# Fitting a minibinder to an HNH nuclease toxin domain protein

The starting design is a helical minibinder of 67 residues with no reliably predicted position on its target, an HNH/Endo VII superfamily nuclease toxins domain-containing protein from Bdelloidea.

Target sequence: MSEKRWNTSYEPDSQGRINTESDTRKQAFHTAKYANDIPLSQASSRQYMVKDKNTNENLRQWEYTNTKGQKIDIREDRSKIYANGGTQNKHFNAGESGSKLNKQHHYYDTK

Starting design: SLSEDEKFDLELELFDRFRARLLAKGYSEEEIQAAQYILLEELEKVYTAEAMYRVFNEVARRYGVGN

Structure prediction before any mutation:
Amino acid sequence: MSEKRWNTSYEPDSQGRINTESDTRKQAFHTAKYANDIPLSQASSRQYMVKDKNTNENLRQWEYTNTKGQKIDIREDRSKIYANGGTQNKHFNAGESGSKLNKQHHYYDTK
Amino acid sequence: SLSEDEKFDLELELFDRFRARLLAKGYSEEEIQAAQYILLEELEKVYTAEAMYRVFNEVARRYGVGN
């Protein structure tokens, strides 16, 4: 018998994408860490701001080195208004450092 | 008191500051991981920015990295 802490459906789909949903922002961030083999108590090695080219909003990005030695970036998109006029639930993008971070989306406040 | 989001953001910022100071002081990665766990435990007990900074400073002093 296993105890679920929050959403644990982080298996990649047929195209290698991971999309999860969590009740809270903290849960989504923790899920992003779990999906990328990062211990919850690990501090980021770097934290910085990147500019969203579509909304001109400053987005926070964290860098970690996971237990496998891989460098992982997690970026938060908290904007409710996008340059394309659409809306998207708030989420964390995650993936290998230097990538577009478009393979993982960890949404929160999805109830 | 801080919202859940505000507290979470501050926790992450303080984790990064603490790690940077511990690295500069010469702690090993194993020691830093243990210290970060202690900071996490103490920060979870408080709910205002003032208290979180106080906790941070107290823990930092314990590890010789206080201001």
């Amino acid at each position: 018998m296993s105890e679920k802490r929050w959403n644990t459906s982080y298996e990649p789909d047929s195209q290698g994408r991971i999309n999860t949903e969590s009740d809270t922002r903290k849960q989504a961030f923790h899920t992003a860490k779990y999906a990328n083999d990062i211990p919850l108590s690990q501090a980021s090695s770097r934290q910085y701001m990147v500019k969203d080219k579509n909304t001109n909003e400053n987005l926070r990005q964290w860098e970690y080195t996971n237990t496998k030695g891989q460098k992982i970036d997690i970026r938060e998109d908290r904007s409710k208004i996008y340059a394309n006029g659409g809306t998207q639930n708030k989420h964390f993008n995650a993936g290998e450092s230097g990538s577009k971070l478009n393979k993982q989306h960890h949404y929160y406040d999805t109830k | 008191s801080l919202s859940e989001d505000e507290k979470f953001d501050l926790e992450l910022e303080l984790f990064d500051r603490f790690r940077a100071r511990l690295l500069a002081k010469g702690y090993s990665e194993e020691e830093i991981q243990a210290a970060q766990y202690i900071l996490l435990e103490e920060l979870e007990k408080v709910y205002t920015a003032e208290a979180m900074y106080r906790v941070f400073n107290e823990v930092a002093r314990r590890y010789g990295v206080g201001n």

All structures and binding effects here are computed rather than measured. Each trial alters the working design, the best binder so far. Target residues are labelled as such; all others belong to the binder.

## Along helix 1

Q: F8Y and D9V replace residues whose contacts are unknown. Is predicted binding better, worse or the same?

A: Worse. The variant also lacks a dependable pose, so contacts cannot say why.

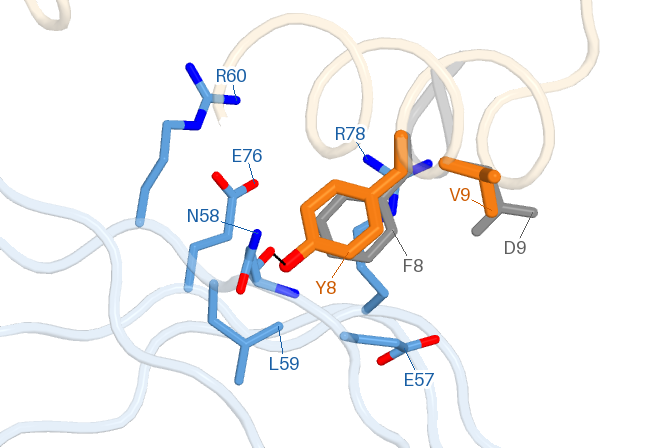
F8Y and D9V near target Glu57, Arg60 and Arg78, with the old binder laid onto the new pose (old side chains gray, new orange, target blue). The close-ups each come from a single predicted structure, whose polar contacts are dashed; some don't hold up in repeat predictions, and the text doesn't count them.

Q: R19K exchanges one positive side chain, with no known partner, for another. Does it help or harm predicted binding?

A: Neither, really. Placement remains uncertain, and the starting design stays.

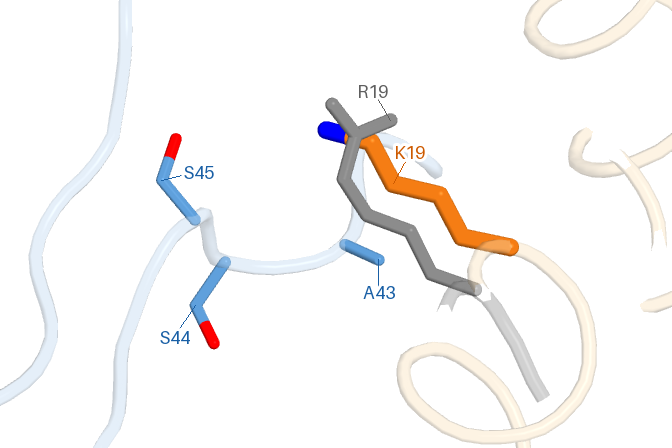
R19K near target Ala43, Ser44 and Ser45.

Q: D5E and L12F enlarge two residues with no established contacts. Is modelled binding unaffected?

A: No, it drops. No trustworthy pose emerges, and neither substitution can be blamed alone.

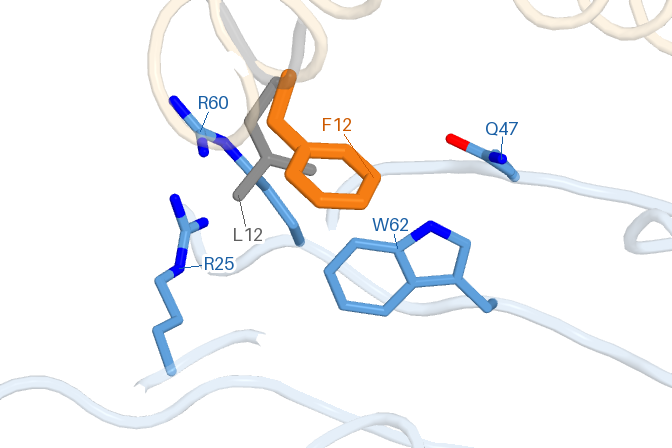
L12F near target Arg25, Gln47, Arg60 and Trp62, with the old binder laid onto the new pose.

Q: F15W enlarges an aromatic side chain whose partners are unknown. Is it a predicted improvement?

A: No, a regression. Extra bulk may be unwelcome, but there is no reliable pose to confirm this.

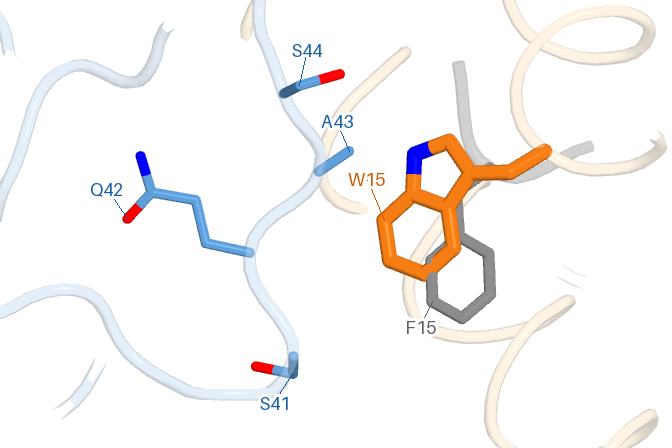
F15W near target Ser41 through Ser44.

Q: D16E adds one carbon to an acidic side chain with undetermined contacts. Does the variant gain or lose predicted affinity?

A: It gains greatly and becomes the working design. The binder now has a definite pose. Glu16 hydrogen-bonds to target Ser44 and Gln47 and to the backbone of target Arg46 and Gln47, while resting against target Ser45 and Arg46. The extra length probably brings its carboxylate within reach of this strand.

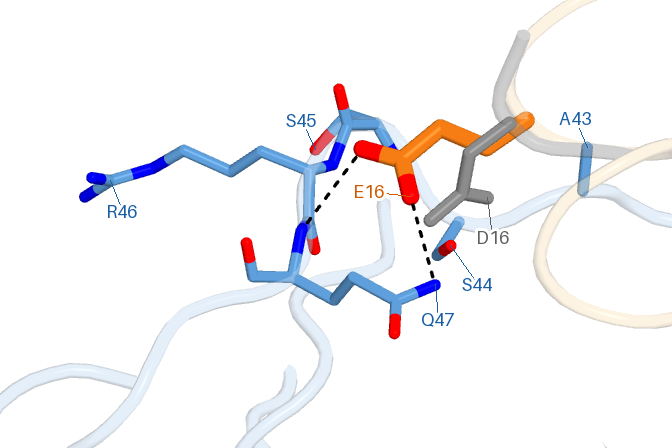
D16E near target Ala43 through Gln47.

## Across the helices

Q: D9F replaces a salt bridge partner of target Arg25, and L40A shortens a helix 2 residue lying against target Ser41. Is predicted binding better, worse or the same?

A: Far worse. The pose becomes uncertain again. Losing the charge pair, the packing or both could be responsible.

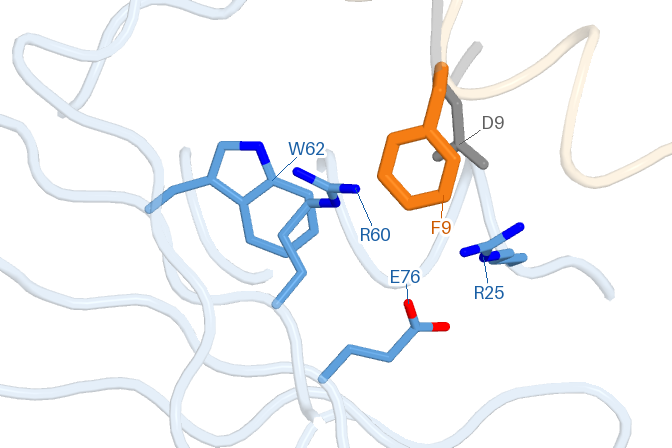
D9F near target Arg25, Arg60, Trp62 and Glu76.

Q: E11D shortens a residue grazing target Lys26, and E16R reverses the charge facing target Ser44 through Gln47. Do they help or harm predicted binding?

A: They harm it. In a different pose, Asp11 meets target Lys26 and hydrogen-bonds to target His30, while Arg16 only leans on target Ala43. Arginine probably cannot replace glutamate as a hydrogen-bond acceptor, though its effect is not isolated.

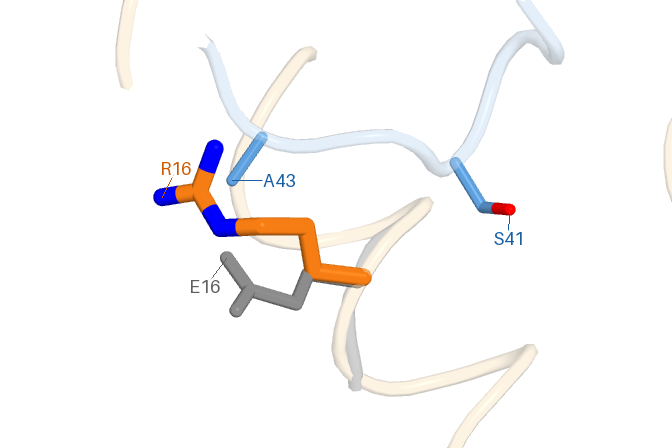
E16R near target Ser41 and Ala43, with the old binder laid onto the new pose.

Q: N57D adds a negative charge on helix 3, where Asn57 has no lasting target contact. Is modelled binding unaffected?

A: No, it drops. Asp57 has no lasting contact either, so the interface offers no explanation.

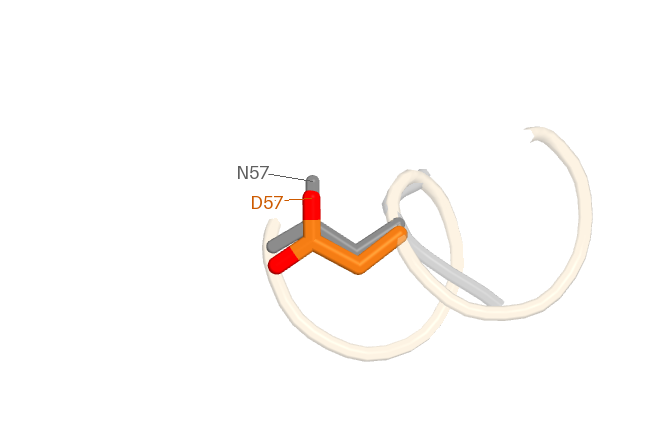
N57D, with no target residue close enough to draw.

Q: F15M replaces a ring resting on target Ala43, and A34K changes a helix 2 residue with no regular target partner. Is this a predicted improvement?

A: Yes, a large one, and both substitutions join the working design. Met15 still meets target Ala43, and Lys34 finds no partner. Gln33 gains a hydrogen bond to target Gln42, and Tyr37 settles against target Ser41, which Gln36 leaves. Glu16 adds packing with target Ser44 but loses its bond to the backbone of target Arg46. Helix 2 may sit better on this loop, but neither substitution can claim sole credit.

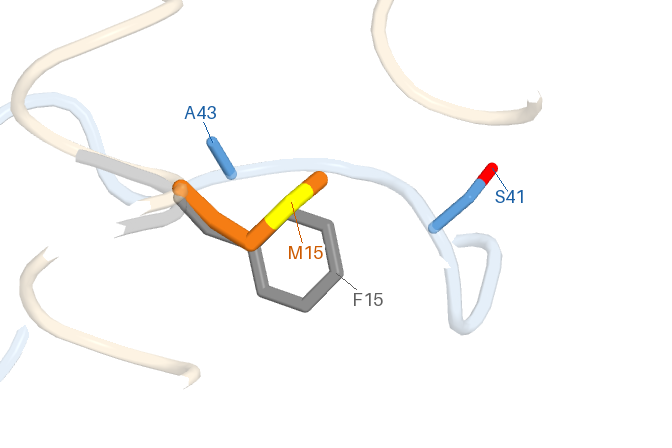
F15M near target Ser41 and Ala43.

## The target's aromatic patch and its surroundings

Q: L12D puts an acid where Leu12 nestles against target Phe29 and Trp62. Does the variant gain or lose predicted affinity?

A: It loses heavily, and can no longer be placed reliably. A short, charged side chain probably sheds water here with little in return.

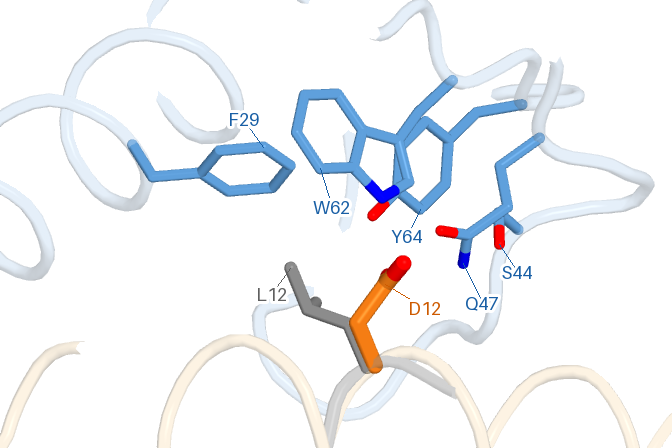
L12D near target Phe29, Trp62 and Tyr64, with the variant laid onto the earlier pose.

Q: E4D shortens a residue brushing target Thr24 and Lys26, and Y37A removes a ring lying on target Ser41. Is predicted binding better, worse or the same?

A: About the same, so neither is kept. Asp4 has no stable contact, and Ala37 just grazes target Ser41. Asp5 trades packing for a salt bridge with target Arg25. Either the original contacts matter little or this bridge compensates.

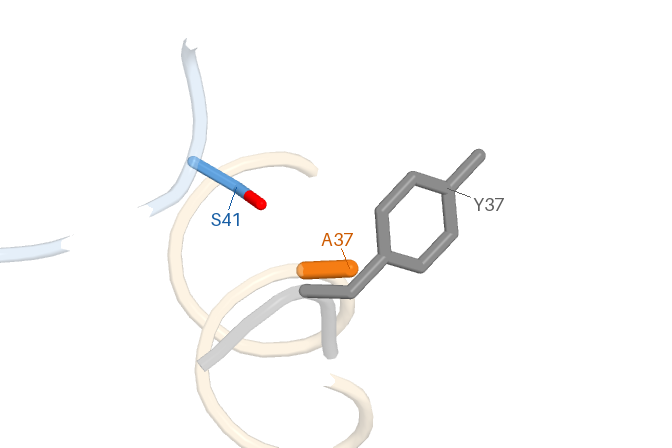
Y37A near target Ser41.

Q: L12E puts glutamate in place of the leucine touching target Phe29 and Trp62. Does it help or harm predicted binding?

A: It harms it. Glu12 exchanges that packing for a salt bridge with target Lys33, a hydrogen bond to target Tyr64 and another from its own backbone to target Gln47. Phe8 leaves target His30, and Glu44 loses its salt bridge with target Lys26. The new polar contacts apparently repay only part of the cost.

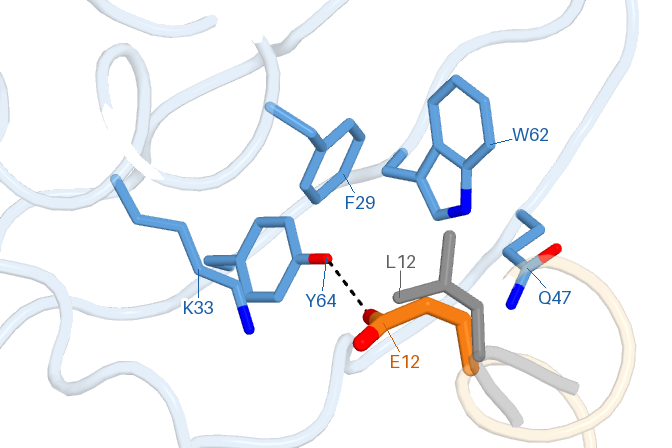
L12E near target Phe29, Lys33, Gln47, Trp62 and Tyr64.

Q: L12A trims the residue on target Phe29 and Trp62, and R19Y replaces one resting on target Ala43. Is modelled binding unaffected?

A: No, it drops sharply, leaving no dependable pose. Alanine is probably too small to cover the rings, although Tyr19 may contribute.

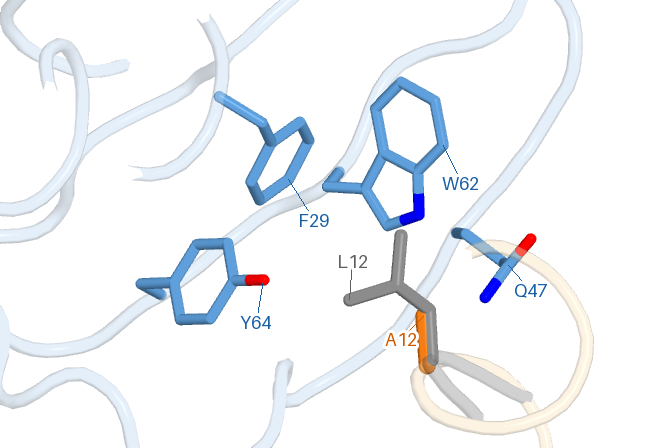
L12A near target Phe29, Trp62 and Tyr64, with the variant laid onto the earlier pose.

Q: L12V swaps the leucine on target Phe29 and Trp62 for another hydrophobic residue. Is it a predicted improvement?

A: No, a large regression. Val12 reaches only target Trp62. Phe8 loses target His30 and gains target Arg25, with which Asp5 now forms a salt bridge. Hydrophobicity alone seems insufficient without leucine's reach and shape.

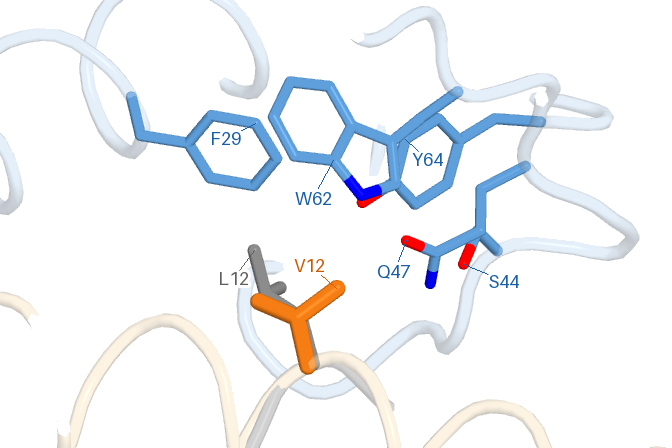
L12V near target Phe29, Trp62 and Tyr64.

## The target's loop and adjoining strand

Q: E16D shortens the acid bonded to target Ser44 and Gln47. Q36L replaces an amide that touches target Gln42 and hydrogen-bonds to the backbone of target Ala43. Does the variant gain or lose predicted affinity?

A: It loses affinity. Asp16 still bonds to target Ser44 and Gln47 but no longer lies along target Ser45 and Arg46. Leu36 touches target Ala43 without a hydrogen bond. Met15 moves from target Ala43 to target Ser41, and Arg19 gains target Ser45. Both the shorter reach and the missing amide may matter.

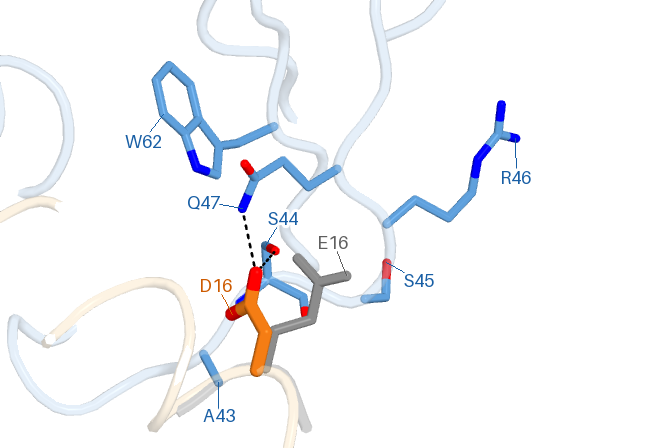
E16D near target Ala43 through Gln47 and target Trp62.

Q: E13V replaces a helix 1 acid that only brushes target Gln47. Is predicted binding better, worse or the same?

A: Far worse. Val13 makes no lasting contact, and the pose shifts. Asp9 loses its salt bridge with target Arg25, Asp5 pairs with target Arg25 and Arg78, and Phe8 trades target His30 for target Arg25. Valine suits helices poorly and may unsettle this one, or the lost charge may matter.

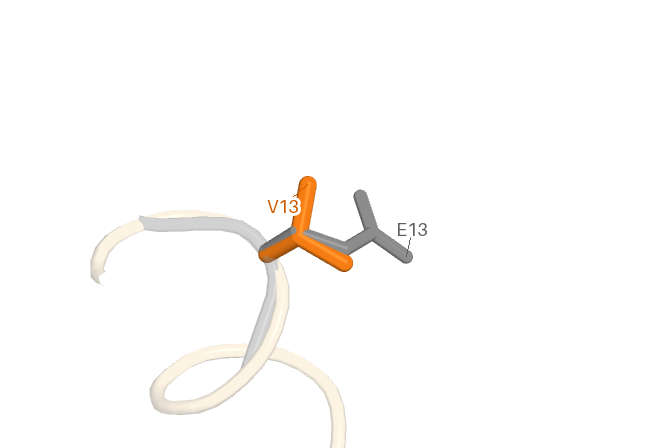
E13V, with the old binder laid onto the new pose and no target residue close enough to draw.

Q: E16H changes the residue lying along target Ser44 through Gln47, and Q33L replaces one hydrogen-bonded to target Gln42. Do they help or harm predicted binding?

A: Neither, really, and the working design stays. His16 bonds to the side chain and backbone of target Ser44 and lies along target Ser45 through Gln47. Leu33 only grazes target Gln42, but Arg19 and Gln36 now bond to that residue, and Leu12's backbone bonds to target Gln47. Histidine seems a workable stand-in, perhaps aided by these neighbours.

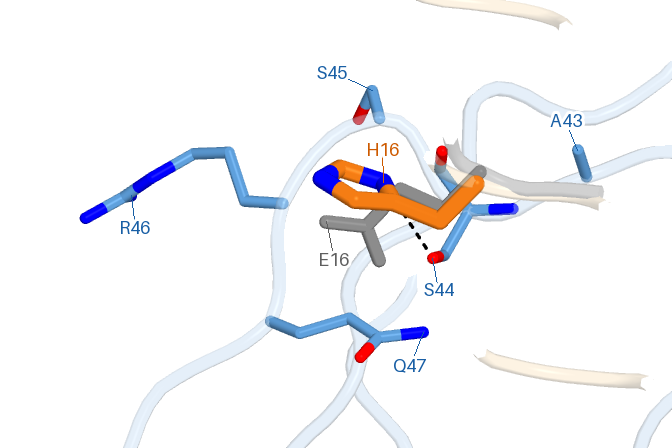
E16H near target Ala43 through Gln47.

Q: Q36E puts an acid in place of the amide touching target Gln42 and bonded to the backbone of target Ala43. Is modelled binding unaffected?

A: No, it drops steeply. In a shifted pose, Glu36 lies against target Leu40 and Ser41, hydrogen-bonding to the latter. Asp5, Phe8 and Asp9 rearrange as they do with E13V. Like leucine, charged glutamate has no side-chain hydrogen-bond donor, which may be what this position needs.

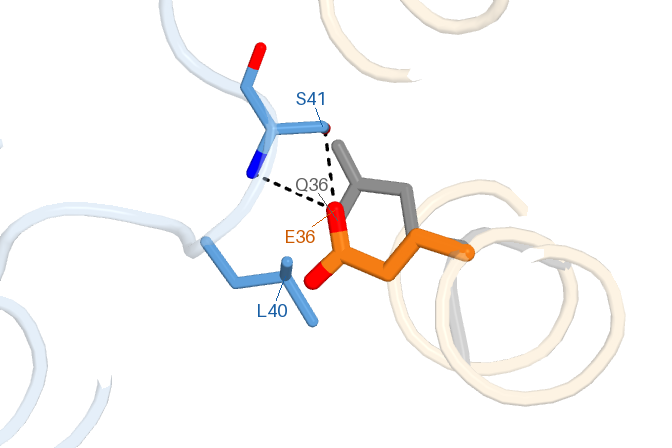
Q36E near target Leu40 and Ser41, with the old binder laid onto the new pose.

## The whole interface

The best design carries F15M, D16E and A34K, and its predicted binding is far better than that of the start, with a confidently modelled interface.

Final design: SLSEDEKFDLELELMERFRARLLAKGYSEEEIQKAQYILLEELEKVYTAEAMYRVFNEVARRYGVGN

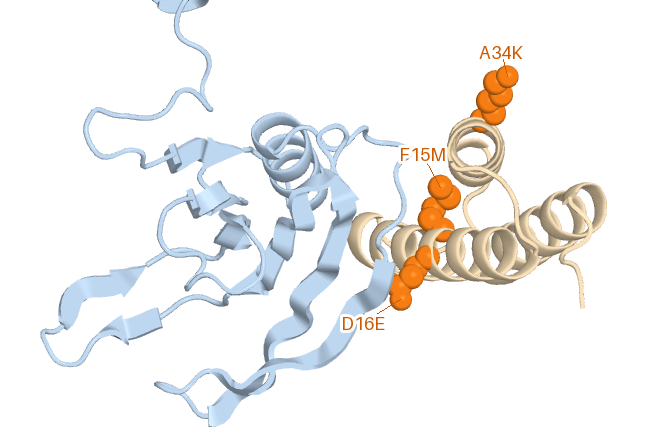
The final complex, with the target pale blue, the binder pale orange and the side chains changed by F15M, D16E and A34K as orange spheres.

The predictions favor leucine at binder position 12, spanning target Phe29 and Trp62. At position 16 they favor a side chain that hydrogen-bonds to target Ser44 and lies along the adjoining strand: glutamate, or possibly histidine. Gln36 supplies a neutral amide for the backbone of target Ala43. Met15 and Lys34 are supported only as a pair.

Around these, Phe8 covers target Lys26, Phe29 and His30, while Asp9 and Glu44 pair with target Arg25 and Lys26 respectively, though no trial isolates their value. Binder positions 4, 33 and 37 appear more tolerant.

The predictions disfavor smaller or acidic residues at position 12, aspartate and probably arginine at 16, and glutamate at 36. They also favor keeping Glu13 over valine and Asn57 over aspartate, even though these positions make little or no contact with the target.